# A nanobody against a helical patch on a PadR regulator

The site on this PadR family transcriptional regulator from Thermoprotei poses a mixed chemical problem. Valines, leucines and a tyrosine form a greasy, mostly helical surface, with lysines and a glutamate close by. A binder has to cover the nonpolar part without stranding those charges away from water or a partner.

Target sequence: MTLREEPPLRRLKKKTGVECLWIYILAYLKSRDRYPYEIIHIIREKHGFDPGLVLPYVVFKKLEKANYVVSKTIGNRKYYSITDKGRRLLEDGLKYLEELVNSLKEAD

Starting nanobody (VHH): QVQLQESGGGLVQPGGSLRLSCAASGDVDNIDAVGWYRQSPGKQRELVATIFDDGITIHVYSVKGRFTISRENAKNAWYLQMNSLKPEDTGVYYCHAYWDLYPDSWGQGTQVTVSS

A model of the two together, with the target as the first chain:
């Protein structure tokens, strides 16, 4: 049976998807450096949302300004690397989500 | 929280010019990008141009060379200079901002009508 998404669930997916683009970016930088289009392509294919034209630029730039990532140009492409600060932010975000899910499952 | 107020719309003949203004108030220090979108009747809003906080701009193909987005650094104000206007540029123009990563704000819109 195909489930039609209820509006509250659709909002939840938006709030934890495109509106939290930063955690996806950090997650896909965890194991190796990547350039922005590569990361956005992975997000579209694996997570089923498209951040559009403007938002990815904003988020990469803001992450770099806050030193969660750094960039360098290799050839004609700008590659990003996660920093130790970025790794800690990612770990804290994932821990928060795990604890939230567990707490809600245990609610009386 | 960022509030946006547009001005400068109006009626203009084909080939004419208009300058739209967008003024921001509230948490303006965290604005990451400001853009202009337009909406023709029966259509979805579409991007026209964006300027980022580092000064880089994007203009969509249909307005490139005719429209210029800019920022007045001292006043938290953004402008869309529209030259060589065509009837197909008719629509409601909205100022939009991303601030503090994702949150966004929209202005109320200003009507632009290009007609003989």
């Amino acid at each position: 049976m195909t489930l039609r998404e209820e509006p509250p669930l659709r909002r939840l997916k938006k709030k934890t998807g495109v509106e939290c683009l930063w955690i996806y970016i950090l997650a896909y930088l965890k194991s190796r450096d990547r350039y922005p289009y590569e990361i956005i392509h992975i997000i579209r294919e694996k997570h089923g949302f498209d951040p559009g034209l403007v938002l990815p630029y904003v988020v990469f730039k803001k992450l770099e300004k806050a030193n969660y990532v750094v960039s360098k140009t290799i050839g004609n492409r700008k590659y990003y690397s996660i920093t130790d600060k970025g790794r800690r932010l990612l770990e804290d975000g994932l821990k928060y989500l795990e604890e939230l899910v567990n707490s809600l499952k245990e609610a009386d | 929280q960022v509030q946006l107020q547009e001005s400068g719309g109006g009626l203009v003949q084909p080939g004419g010019s208009l300058r739209l203004s967008c003024a921001a108030s509230g948490d303006v220090d965290n604005i990451d990008a400001v853009g202009w979108y337009r909406q023709s009747p029966g259509k979805q809003r579409e991007l026209v141009a964006t300027i980022f906080d580092d000064g880089i701009t994007i203009h969509v193909y249909s307005v490139k060379g005719r429209f210029t987005i800019s920022r007045e650094n001292a006043k938290n104000a953004w402008y869309l200079q529209m030259n060589s206007l065509k009837p197909e540029d008719t629509g409601v123009y909205y100022c939009h901002a991303y601030w503090d990563l994702y949150p966004d704000s929209w202005g109320q819109g200003t009507q632009v009508t290009v007609s003989s």

All structures and outcomes here are computed, and none has been checked by experiment. Numbering is sequential along each chain and follows no antibody scheme. Each variant is built on the best design so far, the parent sequence, and compared with it.

In the starting model, the binder's L47, T50, F52, I56 and Y98 cover the target's L53, V54, L55, Y57 and V58. Binder aspartates pair with target K61 and K62, and the CDR3 loop reaches across to target E19.

## The hydrophobic patch and its rim

Y98P replaces a CDR3 tyrosine that rests against target V54 and L55. The modelled interaction gets weaker, and the nanobody can no longer be placed reliably. Proline restricts the backbone and lacks an amide hydrogen, so it may distort the loop.

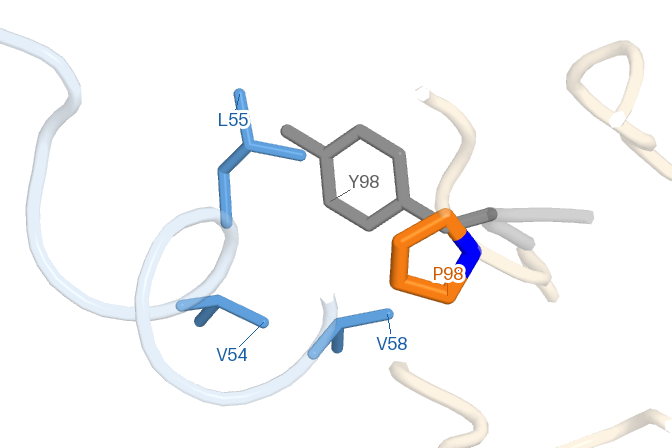
Y98P near target V54, L55 and V58, with the old side chain in gray, the new one in orange and target residues in blue. These views use one predicted model apiece and draw its polar contacts as dashes; the description keeps to bonds found in a majority of the models.

In CDR2, D53E lengthens an aspartate that forms a salt bridge with target K61. Predicted affinity is about the same, and the parent sequence stays. The glutamate finds no lasting partner, and binder D54 stops leaning on that lysine, which suggests that these particular contacts are dispensable.

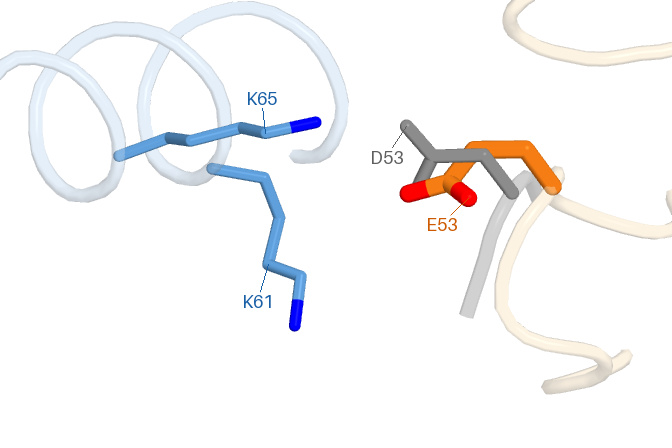
D53E beside target K61 and K65.

N30Y puts an aromatic ring at a CDR1 position with no consistent target contact. Computed binding holds level, and the substitution is not kept. The tyrosine also fails to engage the target, presumably because it lies too far away.

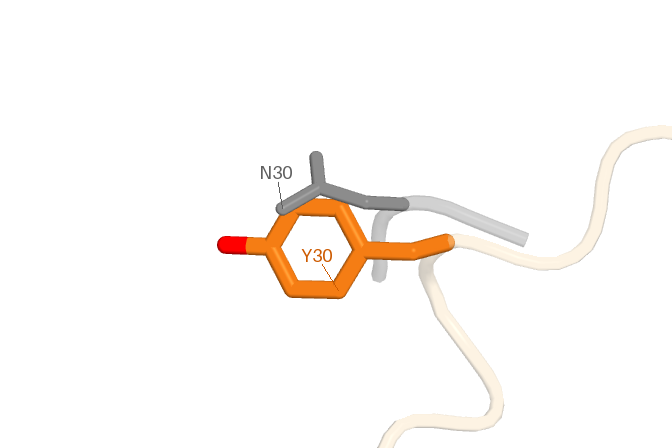
N30Y, with no target residue close enough to draw.

F52E swaps the CDR2 phenylalanine lying across target V54, Y57 and V58 for a glutamate. The result is a large predicted loss, with no dependable binding geometry. The likely cost is twofold: a broad nonpolar contact disappears, and a carboxylate faces a surface that offers little in exchange for its water.

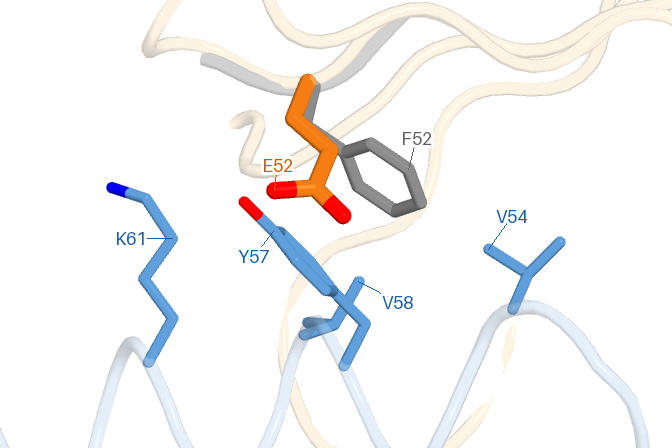
F52E laid onto the earlier design's pose, with target V54, Y57, V58 and K61.

The next variant pairs D53N, at the salt bridge to target K61, with Y102H, at a CDR3 ring touching target E19 and L55. Predicted affinity decreases. The complex is too uncertain to read new contacts from, and the loss could come from the missing charge, the smaller ring or both.

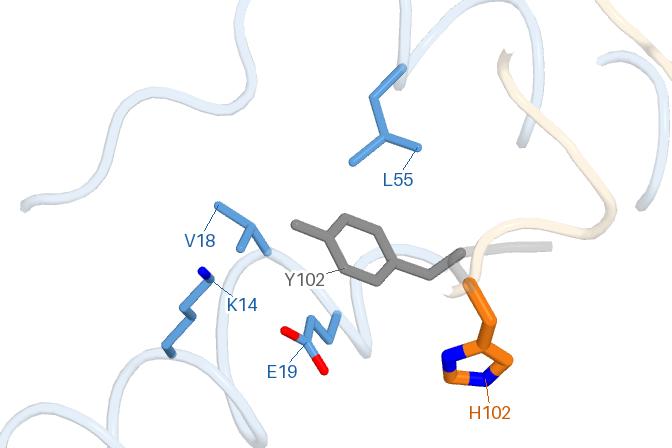
Y102H among target K14, V18, E19 and L55.

Y98T exchanges the tyrosine over target V54 and L55 for a small, branched, polar residue. The modelled interaction is essentially unchanged. Threonine makes no persistent target contact, so the ring's packing appears expendable in this parent sequence, which remains the starting design.

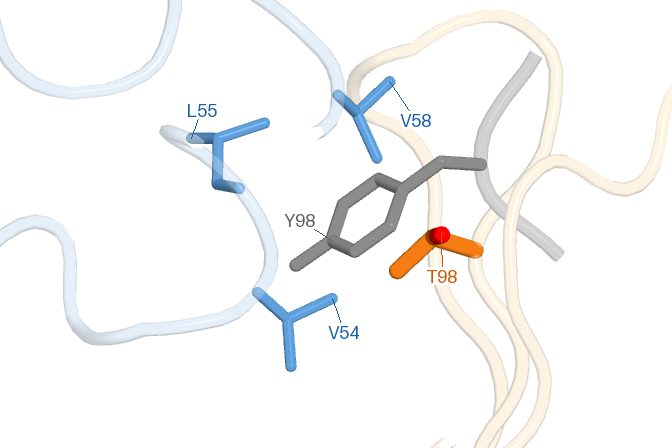
Y98T facing target V54, L55 and V58.

Y98V changes the same contact with target V54 and L55, together with L101H at a CDR3 leucine lying against target K62. There is neither a predicted gain nor a loss, and the pair is set aside. Valine keeps both of the tyrosine's partners, histidine only grazes target W22, and binder Y102 leaves target L55. The substitutions could each be neutral or could offset one another.

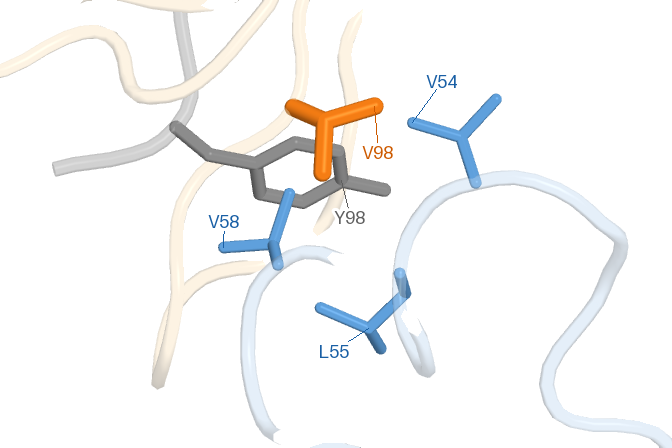
Y98V with target V54, L55 and V58.

A33M enlarges a CDR1 alanine that just brushes target V54 and V58. Computed binding goes down, and no trustworthy arrangement of the two proteins emerges. A light contact need not mean an empty pocket, and methionine probably needs more room than there is.

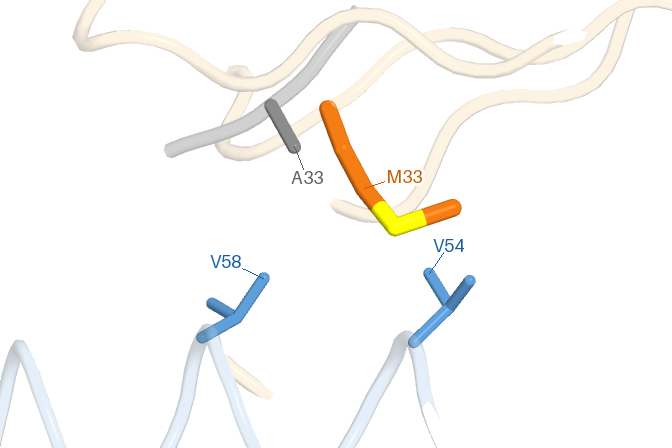
A33M next to target V54 and V58.

Next door, D32R reverses the charge of a residue that touches target V58 and forms a salt bridge with target K62. This is predicted to diminish binding. The docking becomes uncertain, but a plausible reading is that an attraction to the lysine has turned into repulsion, with extra bulk besides.

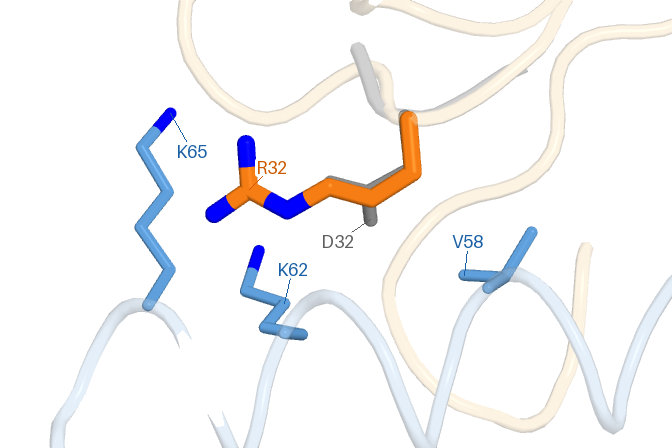
D32R superposed on the earlier design's pose, with target V58, K62 and K65.

V28T adds polarity, with little change of shape, at a CDR1 position that has no regular target partner. Predicted affinity stays about where it was, so valine is retained. The threonine also sits outside the interface, while binder Y98 picks up target V58 and binder Y102 loses target L55.

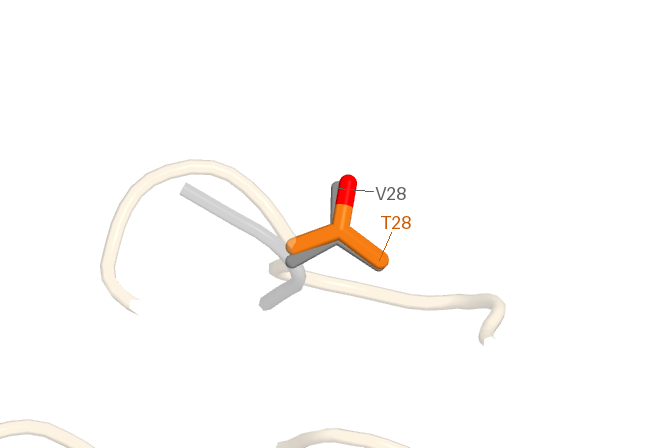
V28T, with no target residue near enough to show.

D53E now appears with Y98D, altering both the salt bridge to target K61 and the ring over target V54 and L55. The pair gives a predicted loss and no reliable pose. Since D53E alone is neutral, suspicion falls on the new charge beside the hydrophobic patch, although Y98D is not tested separately.

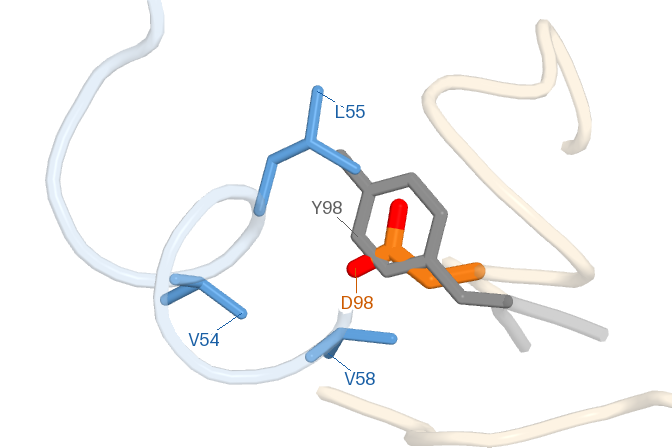
Y98D opposite target V54, L55 and V58.

T50L places a larger, greasier side chain where a CDR2 threonine meets target V54. The modelled interaction weakens, and the nanobody's position becomes doubtful. Leucine suits a valine chemically, so the trouble is more likely its size or shape.

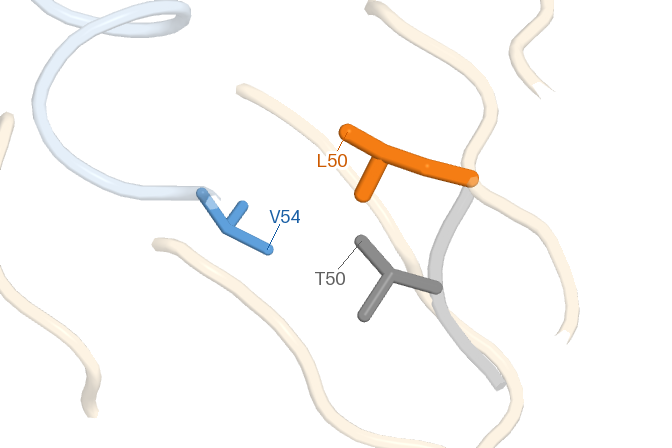
T50L beside target V54.

## The far end of CDR3

D104E extends an acidic CDR3 side chain that makes no sustained contact with the target. Predicted affinity increases, and this variant becomes the parent sequence. The glutamate has no stable target partner either, so direct contacts do not explain the gain.

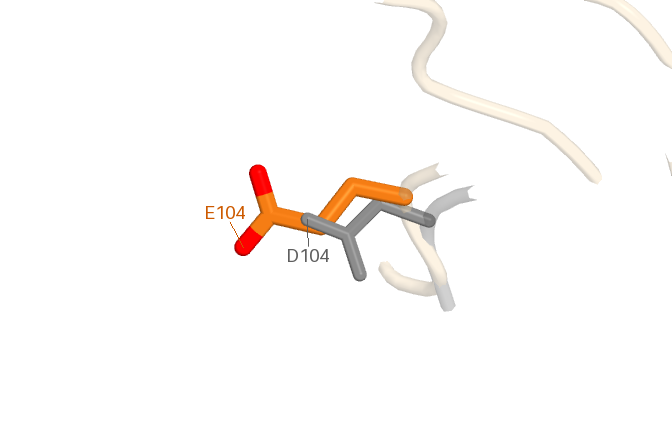
D104E, with no target residue within drawing range.

Y102K replaces the tyrosine that, in this new parent sequence, lies against target E19. Computed binding drops sharply, leaving no well-defined complex. Lysine might seem a natural match for glutamate, but the position apparently depends on the tyrosine's ring, its hydroxyl or both, and a flexible cation cannot stand in.

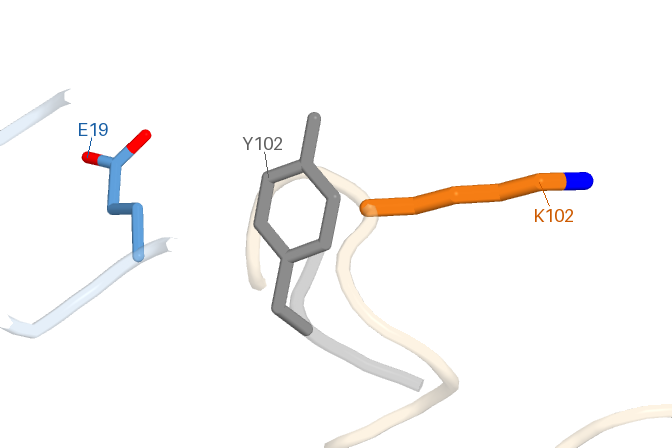
Y102K laid onto the earlier design's pose, near target E19.

L101V shortens the neighbouring leucine, which at this point touches target V59 and K62. The predicted gain is large, and the substitution is carried forward with D104E. Valine keeps only the lysine contact, while binder Y102 now meets target C20 and hydrogen-bonds to the backbone of target W22. The smaller, β-branched residue may let the loop seat its tyrosine better, in which case the benefit is delivered by a neighbour.

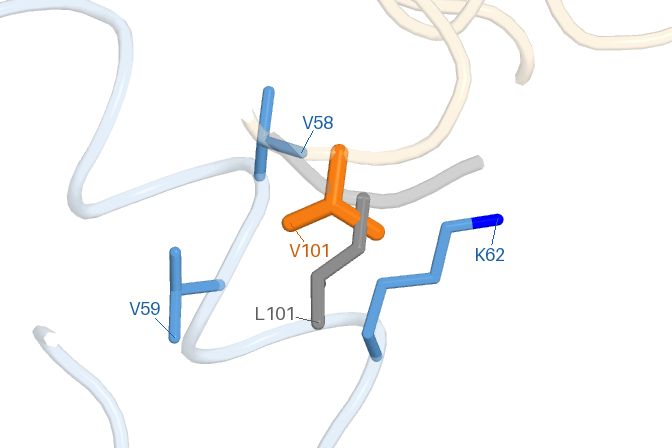
L101V against target V58, V59 and K62.

## The binding face and its outskirts

Back in CDR2, I58L moves the branch point of a side chain that only skims target L53. Computed binding is little changed, and isoleucine stays. Leucine makes the same glancing contact, consistent with an edge position that accepts either shape.

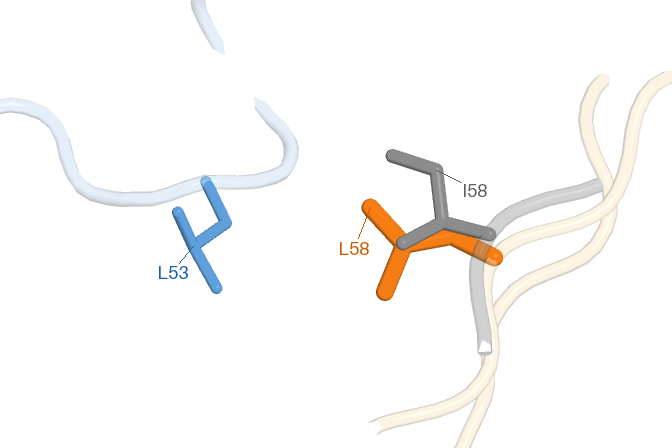
I58L near target L53.

F52L puts an aliphatic residue in place of the ring spanning target V54, Y57 and V58. Predicted affinity falls. Leucine reaches only target Y57, binder I56 loses its contact with that same residue, and binder Y102 gives up target C20 and the bond to target W22. Taken with F52E, this suggests that the position needs the breadth of the ring as well as its hydrophobicity.

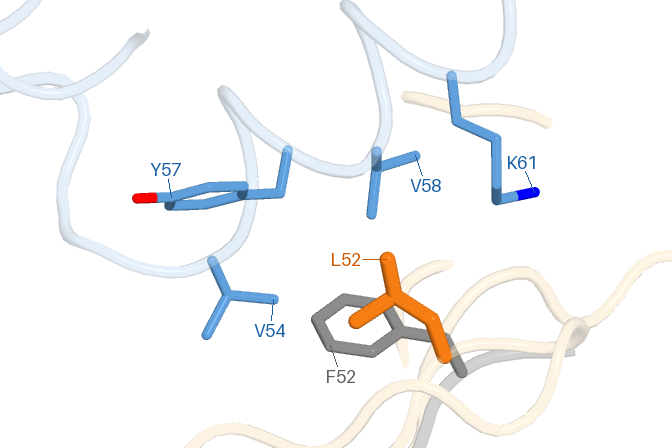
F52L with target V54, Y57, V58 and K61.

Y98F removes just the hydroxyl from the tyrosine on target V54 and L55. The modelled interaction gets much weaker. Phenylalanine keeps both contacts, yet binder Y102 loses target C20 and its hydrogen bonds to the backbone of target L21 and W22. The hydroxyl cannot be a universal requirement, because threonine, and valine alongside L101H, are tolerated in the starting design. Perhaps the CDR3 arrangement in the present parent sequence depends on Y98 in a way that the earlier one does not.

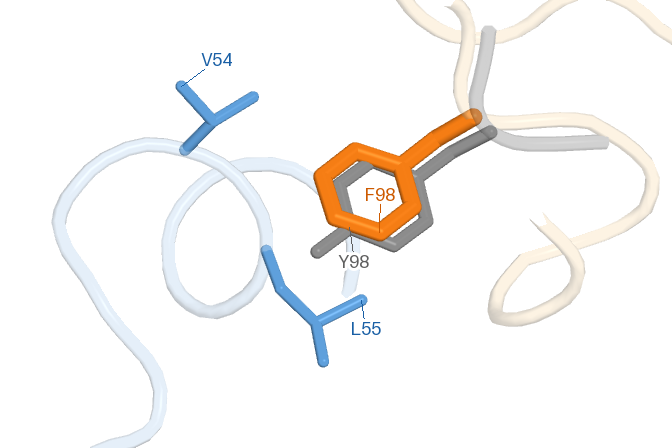
Y98F over target V54 and L55.

N30T in CDR1 comes together with P103R in CDR3, and neither original residue holds a steady contact with the target. The combination is predicted to boost binding and becomes the parent sequence. Neither new side chain settles on the target, and binder Y102 even loses its contact with target C20. The contacts leave this gain unexplained, and it cannot be assigned to either substitution.

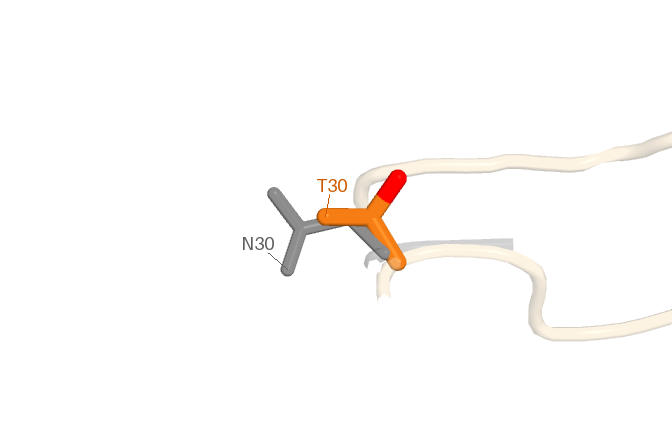
N30T, with no target residue close enough to appear.

## The assembled interface

The best design of the series carries N30T, L101V, P103R and D104E. Its predicted binding is far stronger than that of the start, and its interface is modelled with confidence.

Final sequence: QVQLQESGGGLVQPGGSLRLSCAASGDVDTIDAVGWYRQSPGKQRELVATIFDDGITIHVYSVKGRFTISRENAKNAWYLQMNSLKPEDTGVYYCHAYWDVYRESWGQGTQVTVSS

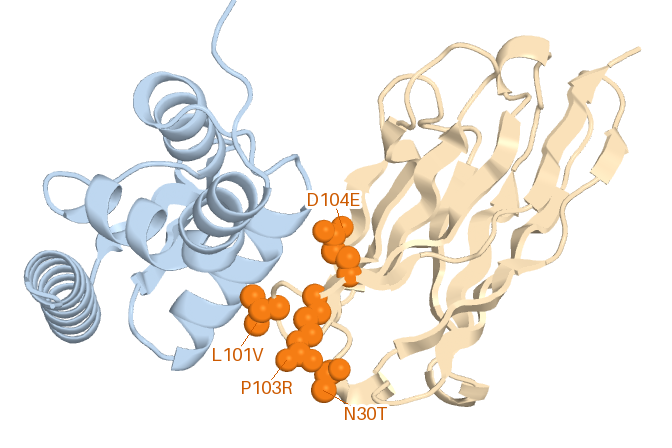
The whole final complex, with the target in pale blue, the binder in pale orange and side chains that differ from the start as orange spheres.

The predictions favor a closely fitted cover for the hydrophobic patch. Binder F52 supplies a broad ring across target V54, Y57 and V58, while framework L47 covers target L53 and V54. Nearby, the binder does better with compact A33 and T50 than with the larger residues tried.

In CDR3, the favored combination is Y98 on target V54 and L55, a small V101 against target K62, and tyrosine at binder position 102. That tyrosine touches target E19, L55 and V59 and hydrogen-bonds to the backbone of target L21 and W22. At the rim, the models pair acids with lysines: binder D32 with target K62, and binder D54, in place of the initial D53, with target K61. Binder E104 and the T30 and R103 pair are also favored, though they make no lasting target contact.

The predictions argue against charge facing the hydrophobic patch, proline at binder position 98, and positive residues at binder positions 32 and 102. With V101 and E104 in place, even conservative trimming of the binder's F52 or Y98 is best avoided, since each comes with a predicted loss and loosens the hold of Y102 on the target backbone.